The site on this FAS1-like dehydratase domain-containing protein from Actinomycetes poses a two-part chemical problem. A strand offers backbone groups that need hydrogen-bond partners, while the adjoining helices and loops present a largely nonpolar surface. An 80-residue minibinder has to fit both at once. All structures and binding effects described here are predicted by computation, and none is measured.

Target sequence: MGSARLGSTSVDGGPTREGGRGIDRAFIGTRLAPFTAEVDRSEVASFAEVLGLGGGVFADLGVARAAQHPDLPVPPTFLFGLEFRNPSDVLTAMGVELRHVLHVEQGFVYHRTAHAGERLTFSTVITDIYGRGGLEFVVQDTAVTDADGEPVADHHQIIAVRLPASGGEDR

Starting binder sequence: MSTEVTITEGEGVAEIAVKIYDNDLRVAVAITVRKENGRVSVTIKFLEDPYITDDLEALERAYNFILKVINEGVLELRRR

Structure prediction before any mutation:
Amino acid sequence: MGSARLGSTSVDGGPTREGGRGIDRAFIGTRLAPFTAEVDRSEVASFAEVLGLGGGVFADLGVARAAQHPDLPVPPTFLFGLEFRNPSDVLTAMGVELRHVLHVEQGFVYHRTAHAGERLTFSTVITDIYGRGGLEFVVQDTAVTDADGEPVADHHQIIAVRLPASGGEDR
Amino acid sequence: MSTEVTITEGEGVAEIAVKIYDNDLRVAVAITVRKENGRVSVTIKFLEDPYITDDLEALERAYNFILKVINEGVLELRRR
């Protein structure tokens, strides 16, 4: 049983100094532990204020209700912040360190607007792992659902892992 | 810092595309905010080797800047 896993030595056809290389393809199909977060009105407003969106629909309840929202609507990228503050251990389990991660692409599709006060559940699956150009790519798909299990948003993420050069120190 | 913005509307689709190059944050990114048939989608593509760090505060600052651009684009799209 060889390989690229748990921080152990990877594929044996390569140089003898390939520590931590090669992400185990058995992770394809892995479902991460889901998490649930409540959308906090003050966090939505603070997010909007930091981004210069104060006084508008994302930060002012009166403006939001005048625009027919039941509460502050969630800005398009607020949900990523919830994911960021609720990290999984999957990269660690793959033997990946954050300093070796390149951000390639993130895509979001919103099926409906979420609002402050909702409880949202994030369910992530590793959908692909592949090598290209000396990098290992990891694809994650997250379904964001409401308390009734209805879809709210989808998040598609591609990261690349830059493997340390063989013969480099340290590592 | 350099920013390029393209706004496209027609046939039930509205789109804002923004390219950002910022040397201080070490960010080169293309951002698309698109509204079609009542659905909003956002794509972030890194155009060059992005600011990569195990310093969570620096990473958060880079993403907060990107998110600000995205949400300003959403506001502009809403005005149209």

In the starting design, the binder's fourth strand pairs with the target strand, with binder Val40, Val42, Ile44 and Phe46 making backbone hydrogen bonds to target Tyr110, Phe108, Gln106 and Val104, respectively. The binder's helix covers the adjoining surface. Each step changes the binder and is compared with the baseline, the best design up to that point.

For Ile52Phe + Val74Phe, the model expects binding to hold about level. In a binder loop, Ile52 rests against target Leu102, whereas Phe52 only grazes Leu102 and His103. On the helix, position 74 trades target Pro76 for Phe58, which binder Leu75 now also reaches. The larger rings seem to redistribute contact without improving it, and the starting design remains the baseline.

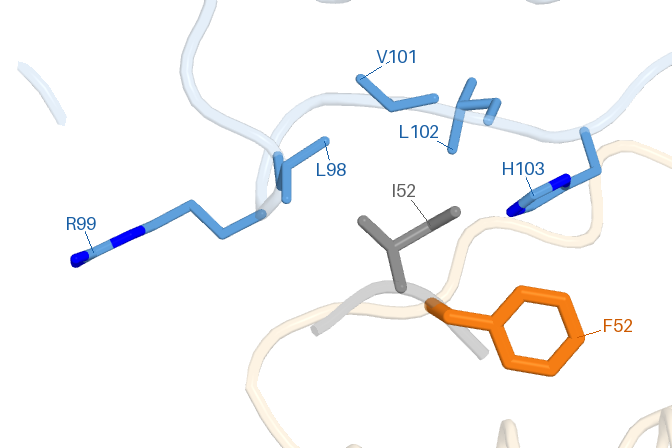
Ile52Phe near target Leu102 and His103, with the old side chain in gray, the new one in orange and target residues in blue. Each close-up shows one of several predicted models, with close polar atoms joined by dashes; some don't hold up in repeat predictions, and the text doesn't count them.

Taken as a pair, Val42Ala + Asn71Asp appears to favor binding strongly in the model. Ala42 keeps the backbone hydrogen bond and packing that valine has with target Phe108. Asn71 touches target Leu51 and Leu53 and hydrogen-bonds to Thr77, while Asp71 sits against Pro75, Pro76 and Thr77 and adds a bond to the Thr77 backbone. Thr77 lies near the start of a target helix, where a free backbone NH would plausibly suit a carboxylate. This step cannot divide the credit between the changes, and both are carried forward.

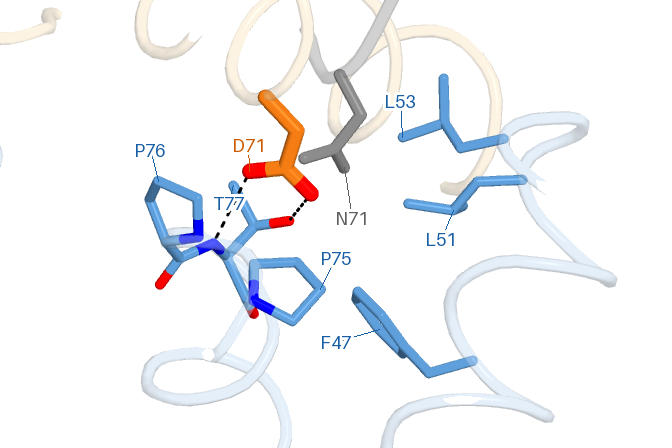
Asn71Asp among target Leu51, Leu53, Pro75, Pro76 and Thr77.

Against the new baseline, Ile44Tyr + Phe46Asn is predicted to leave binding essentially unchanged. Tyr44 still lies against target Gln106 but lacks isoleucine's contact with Phe108. Asn46 gives up the ring's packing against target His103 and Val104 and hydrogen-bonds to the His103 backbone instead. Both positions keep their strand pairing, which may be why such different side chains are tolerated. Neither change is kept.

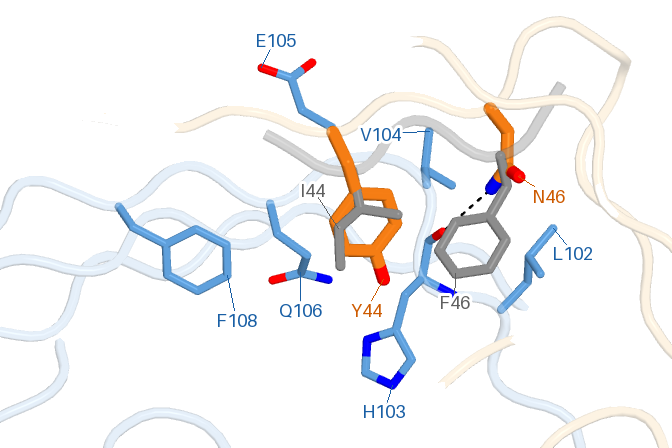
Ile44Tyr + Phe46Asn alongside target His103, Val104, Gln106 and Phe108.

With Arg78Val, the modelled binder appears to hold the target less tightly. Arg78, near the end of the binder's helix, hydrogen-bonds to Thr113 in a target loop. Valine is short, has no side-chain donor and makes no lasting contact, so the missing bond is the likely cost. Arg78 stays.

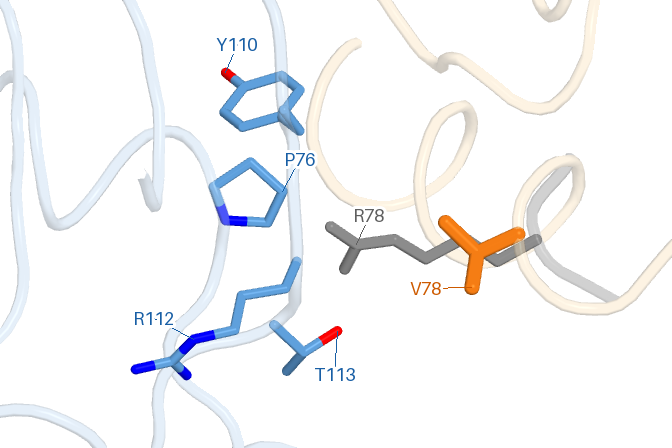
Arg78Val near target Tyr110, Arg112 and Thr113.

As a variant of the baseline, Thr43Ile + Arg78Ile is a weaker binder by prediction. Binder position 43 lies against target Glu105 as either threonine or isoleucine, while Ile78 merely brushes target Thr113 and cannot replace arginine's hydrogen bond. This agrees with the preceding step, although a nonpolar group beside the glutamate could also contribute. The baseline stands.

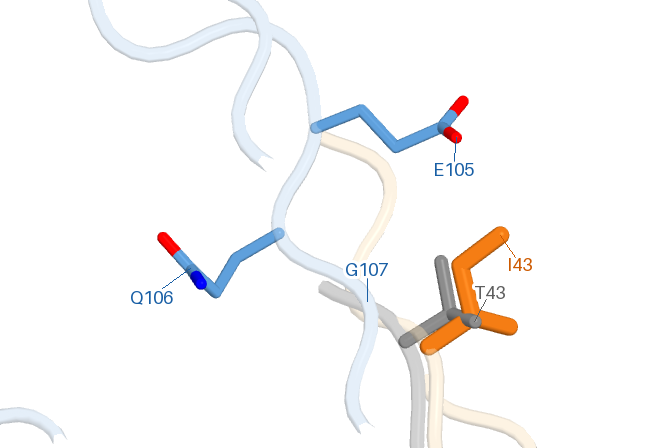
Thr43Ile beside target Glu105, Gln106 and Gly107.

For Ile44Thr + Asp71Leu, the model expects binding to fall sharply. Thr44 retains the backbone bond to target Gln106 but loses isoleucine's packing against Gln106 and Phe108. Leu71 touches target Leu53 and Pro75, with none of aspartate's hydrogen bonding to Thr77. Binder Asn64 and Leu67 also lose touch with target Leu51. Either change could be costly, and both are set aside.

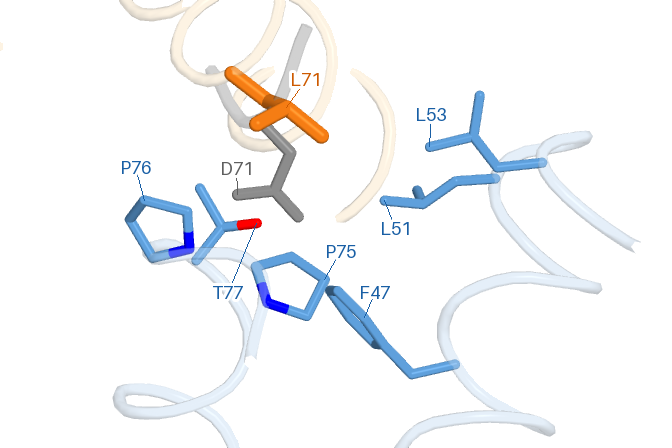
Asp71Leu among target Leu53, Pro75, Pro76 and Thr77.

Taken together, Ala42Leu + Asp71Leu appears to disfavor binding heavily in the model. Leu42 makes the same kinds of contact with target Phe108 as alanine, though binder Ile44 no longer reaches that ring. Leu71 settles against target Leu51 and Leu53, and the bonds to Thr77 again disappear. Their loss in both Leu71 variants suggests a shared cause, but neither variant isolates it. Ala42 and Asp71 remain.

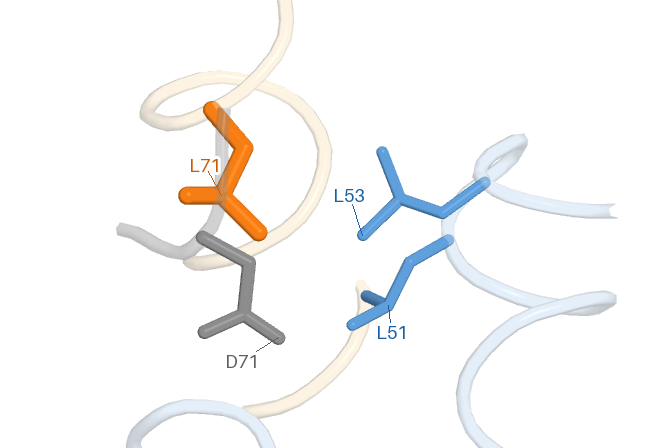
Asp71Leu near target Leu51 and Leu53, with the old binder laid onto the new pose.

Against the baseline, Ile70Ser is predicted to give a far poorer binder. Ile70 on the binder's helix packs against target Thr77. The serine variant cannot be placed on the target with confidence, so its contacts are unknown. A small polar residue may leave a gap in the interface or weaken the helix itself. The change is not kept.

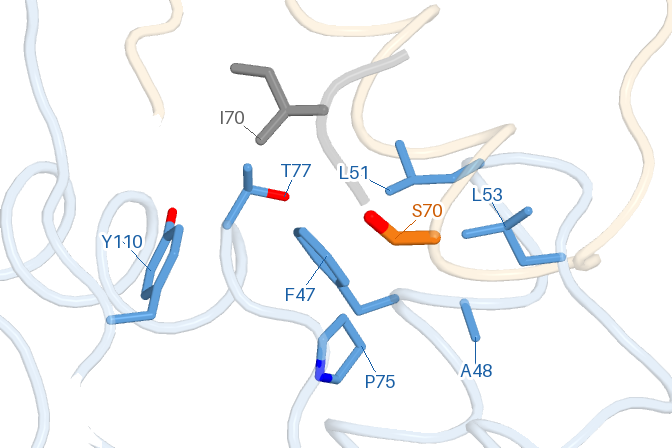
Ile70Ser near target Pro75, Thr77 and Tyr110, with the variant laid onto the earlier design's pose.

With Arg39Ile, the binder is expected to bind the target more tightly. Arg39, on the pairing strand, lies against target Val109, whereas Ile39 makes only glancing contact with Val109, Tyr110 and His111. These contacts do not readily explain the gain, though a beta-branched residue may steady the strand. Among shifts along the helix, binder Asp71 gains target Leu53 and binder Leu75 gains target Pro76. Ile39 joins the baseline.

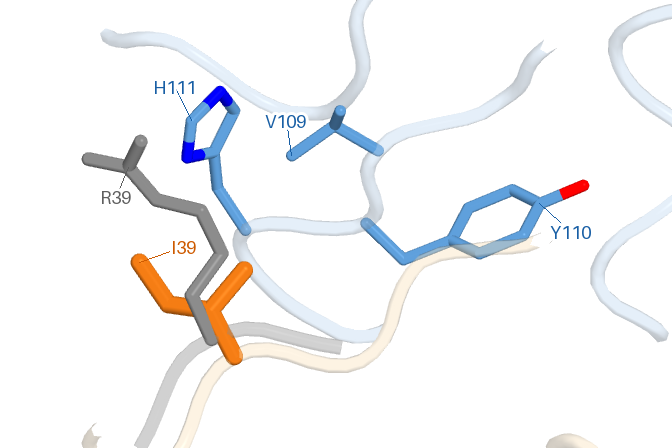
Arg39Ile beside target Val109, Tyr110 and His111.

As a variant of this baseline, Glu60Gln is computed to be a much weaker binder. Neither side chain at this helix position has a persistent contact with the target. Other contacts rearrange: target Phe108 loses binder Ile44 and gains Ala42 and Ile70, while binder Tyr63 leaves target Phe80. The negative charge may matter at a distance or within the binder, but the contacts leave the size of the loss unexplained. Glu60 is retained.

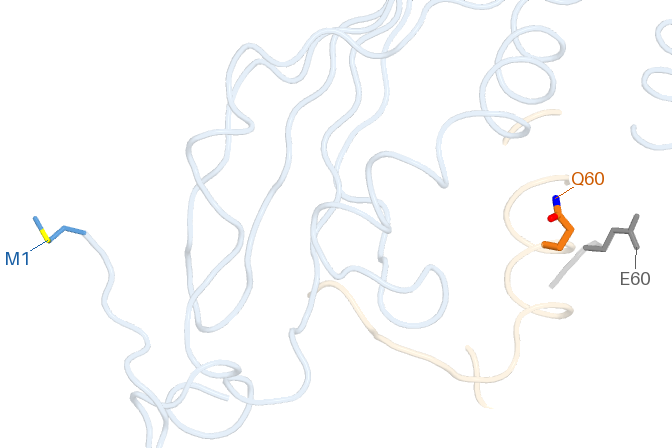
Glu60Gln shown with target Met1.

For Ala42Phe + Tyr63Phe, the model expects binding to drop steeply. Ala42 now contributes only its backbone bond to target Phe108, while Phe42 keeps that bond and presses against Pro76, Thr77, Phe80, Phe108 and Tyr110. On the helix, Tyr63 touches target Phe80, but Phe63 finds no stable partner. The ring at 42 may crowd the interface, the lost hydroxyl at 63 may matter, or both. Neither change is adopted.

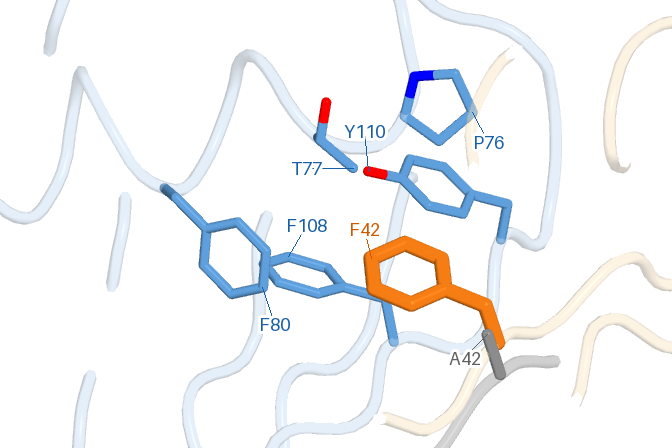
Ala42Phe among target Pro76, Thr77, Phe80, Phe108 and Tyr110.

Taken on its own, Asp71His appears to disfavor binding strongly in the prediction. Histidine preserves aspartate's contacts, including the hydrogen bonds to target Thr77, and adds Phe47 and Leu51. However, binder Asn64 and Lys68 lose target Leu51, and binder Leu67 loses target Phe47. Hydrogen bonding alone therefore seems insufficient, perhaps because the ring is too bulky or lacks the negative charge. Asp71 stays.

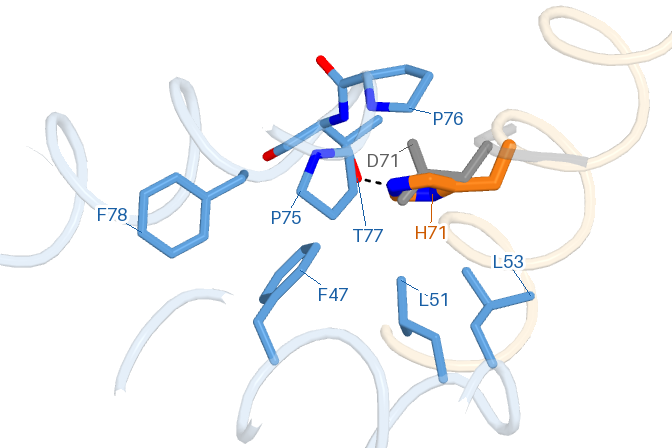
Asp71His among target Phe47, Leu51, Leu53, Pro75, Pro76 and Thr77.

Against the baseline, Asp71Asn is predicted to give a poorer binder. The restored starting residue touches target Leu51 and Thr77, but here it forms no hydrogen bond to Thr77 and loses Leu53, Pro75 and Pro76. Because the two side chains are nearly equal in size, this single change points to the carboxylate itself. It also suggests that Asn71Asp supplies at least part of the gain seen alongside Val42Ala. The baseline is unchanged.

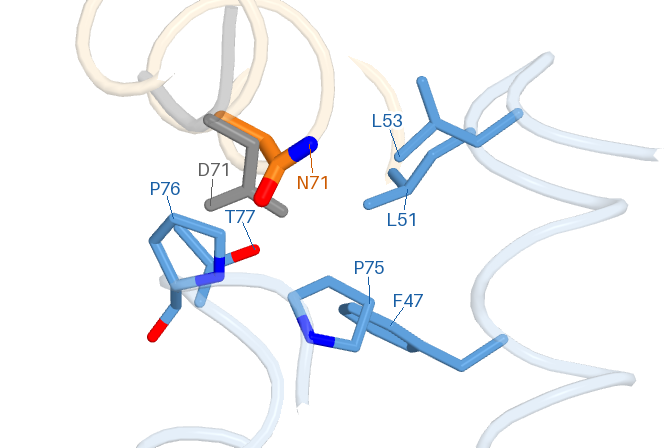
Asp71Asn near target Leu51, Pro75, Pro76 and Thr77.

With Pro50Asp, the binder is expected to bind less tightly. This loop position has no sustained target contact before or after the change. Contacts shift on the helix, where binder Tyr63 loses target Phe80 and binder Lys68 and Glu72 replace Asp71 against target Leu53. No direct cause is evident, although proline's rigidity may help to shape the loop. Pro50 remains.

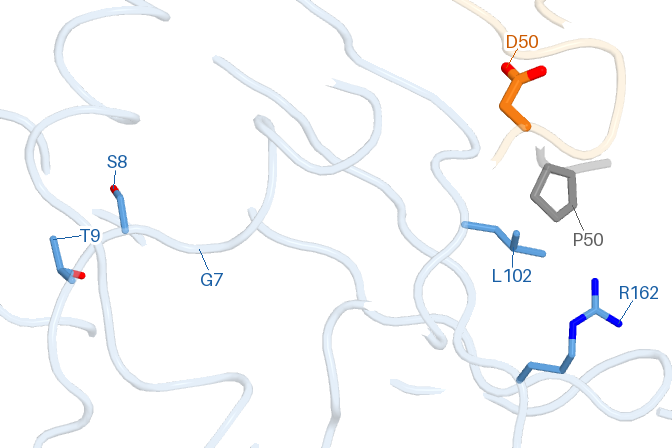
Pro50Asp shown with target Gly7, Ser8, Thr9, Leu102 and Arg162.

As a variant of the baseline, Ala14Ile + Ile70Val is a stronger binder in the model. Position 14, on the binder's second strand, has no regular contact with the target as either residue. Val70 keeps isoleucine's contact with target Thr77 and adds Phe108. Binder Tyr63 exchanges its contact with target Phe80 for a hydrogen bond to His103, and binder Leu67 moves from target Phe47 to Phe80. Valine may seat the helix more closely, and Ile14 may stabilize the fold, but their effects cannot be separated. Both are carried forward.

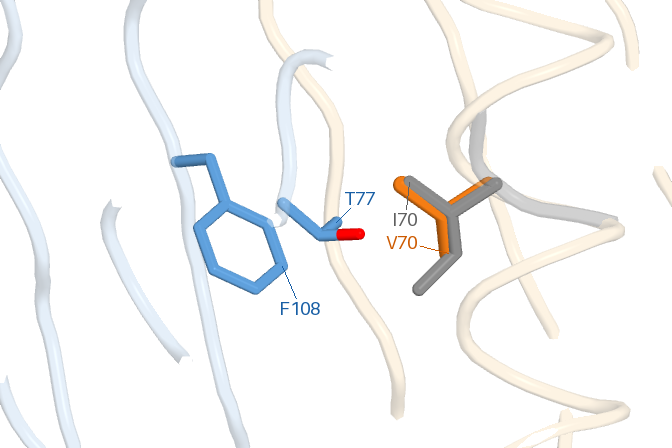
Ile70Val beside target Thr77 and Phe108.

For Leu67Ser + Arg78Val, the model expects a large fall in binding. Leu67 spans target Leu51, Thr77 and Phe80, while the smaller, polar serine reaches only the first two. Val78 again forfeits the hydrogen bond to target Thr113. Arg78Val alone costs less on an earlier baseline, so reduced nonpolar packing at 67 probably adds to the loss. Neither change is kept.

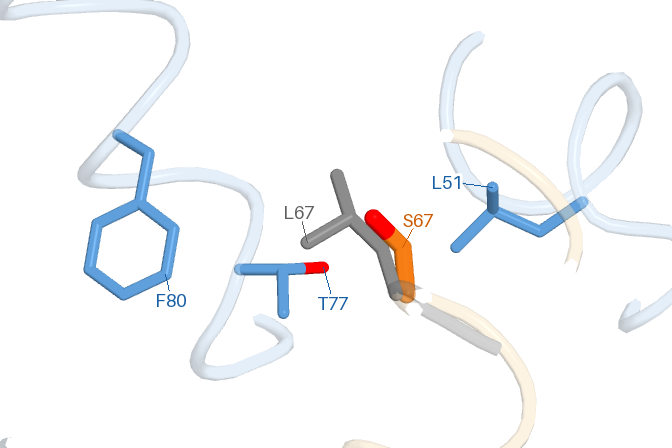
Leu67Ser among target Leu51, Thr77 and Phe80.

The best design in the series carries Ala14Ile + Arg39Ile + Val42Ala + Ile70Val + Asn71Asp. It is predicted to bind far better than the start, and its interface is modelled with confidence.

Final binder sequence: MSTEVTITEGEGVIEIAVKIYDNDLRVAVAITVRKENGIVSATIKFLEDPYITDDLEALERAYNFILKVVDEGVLELRRR

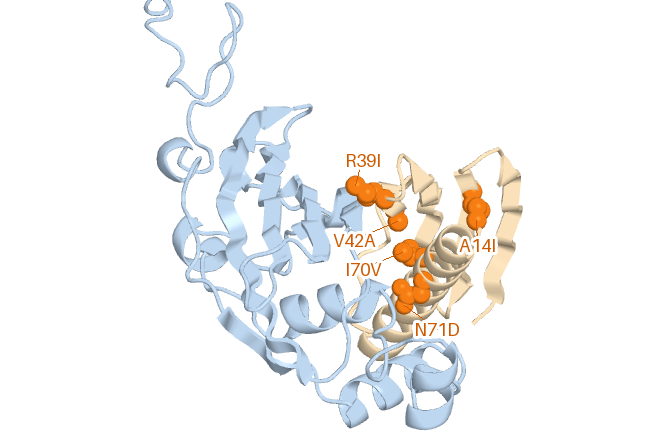
The final complex, with the target in pale blue, the binder in pale orange and side chains that differ from the start as orange spheres.

For this target, the predictions favor a binder strand whose positions 40, 42, 44 and 46 pair with the target backbone from Tyr110 to Val104. Side chains at 44 and 46 have some latitude, isoleucine is preferred to arginine at 39, and alanine serves at 42. Bulky residues at 42 merit caution, although they are tested only alongside other changes.

On the binder's helix, the clearest preference is for aspartate at 71, hydrogen-bonded to target Thr77, over asparagine, histidine and probably leucine. Around it, the predictions favor nonpolar Leu67 and Val70 against target Leu51, Thr77, Phe80 and Phe108, with Tyr63 bonded to target His103 and Arg78 to target Thr113. They argue against serine at 70 and probably 67, and against short nonpolar residues at 78. They also favor keeping binder Glu60 and Pro50, even though neither makes a lasting contact with the target.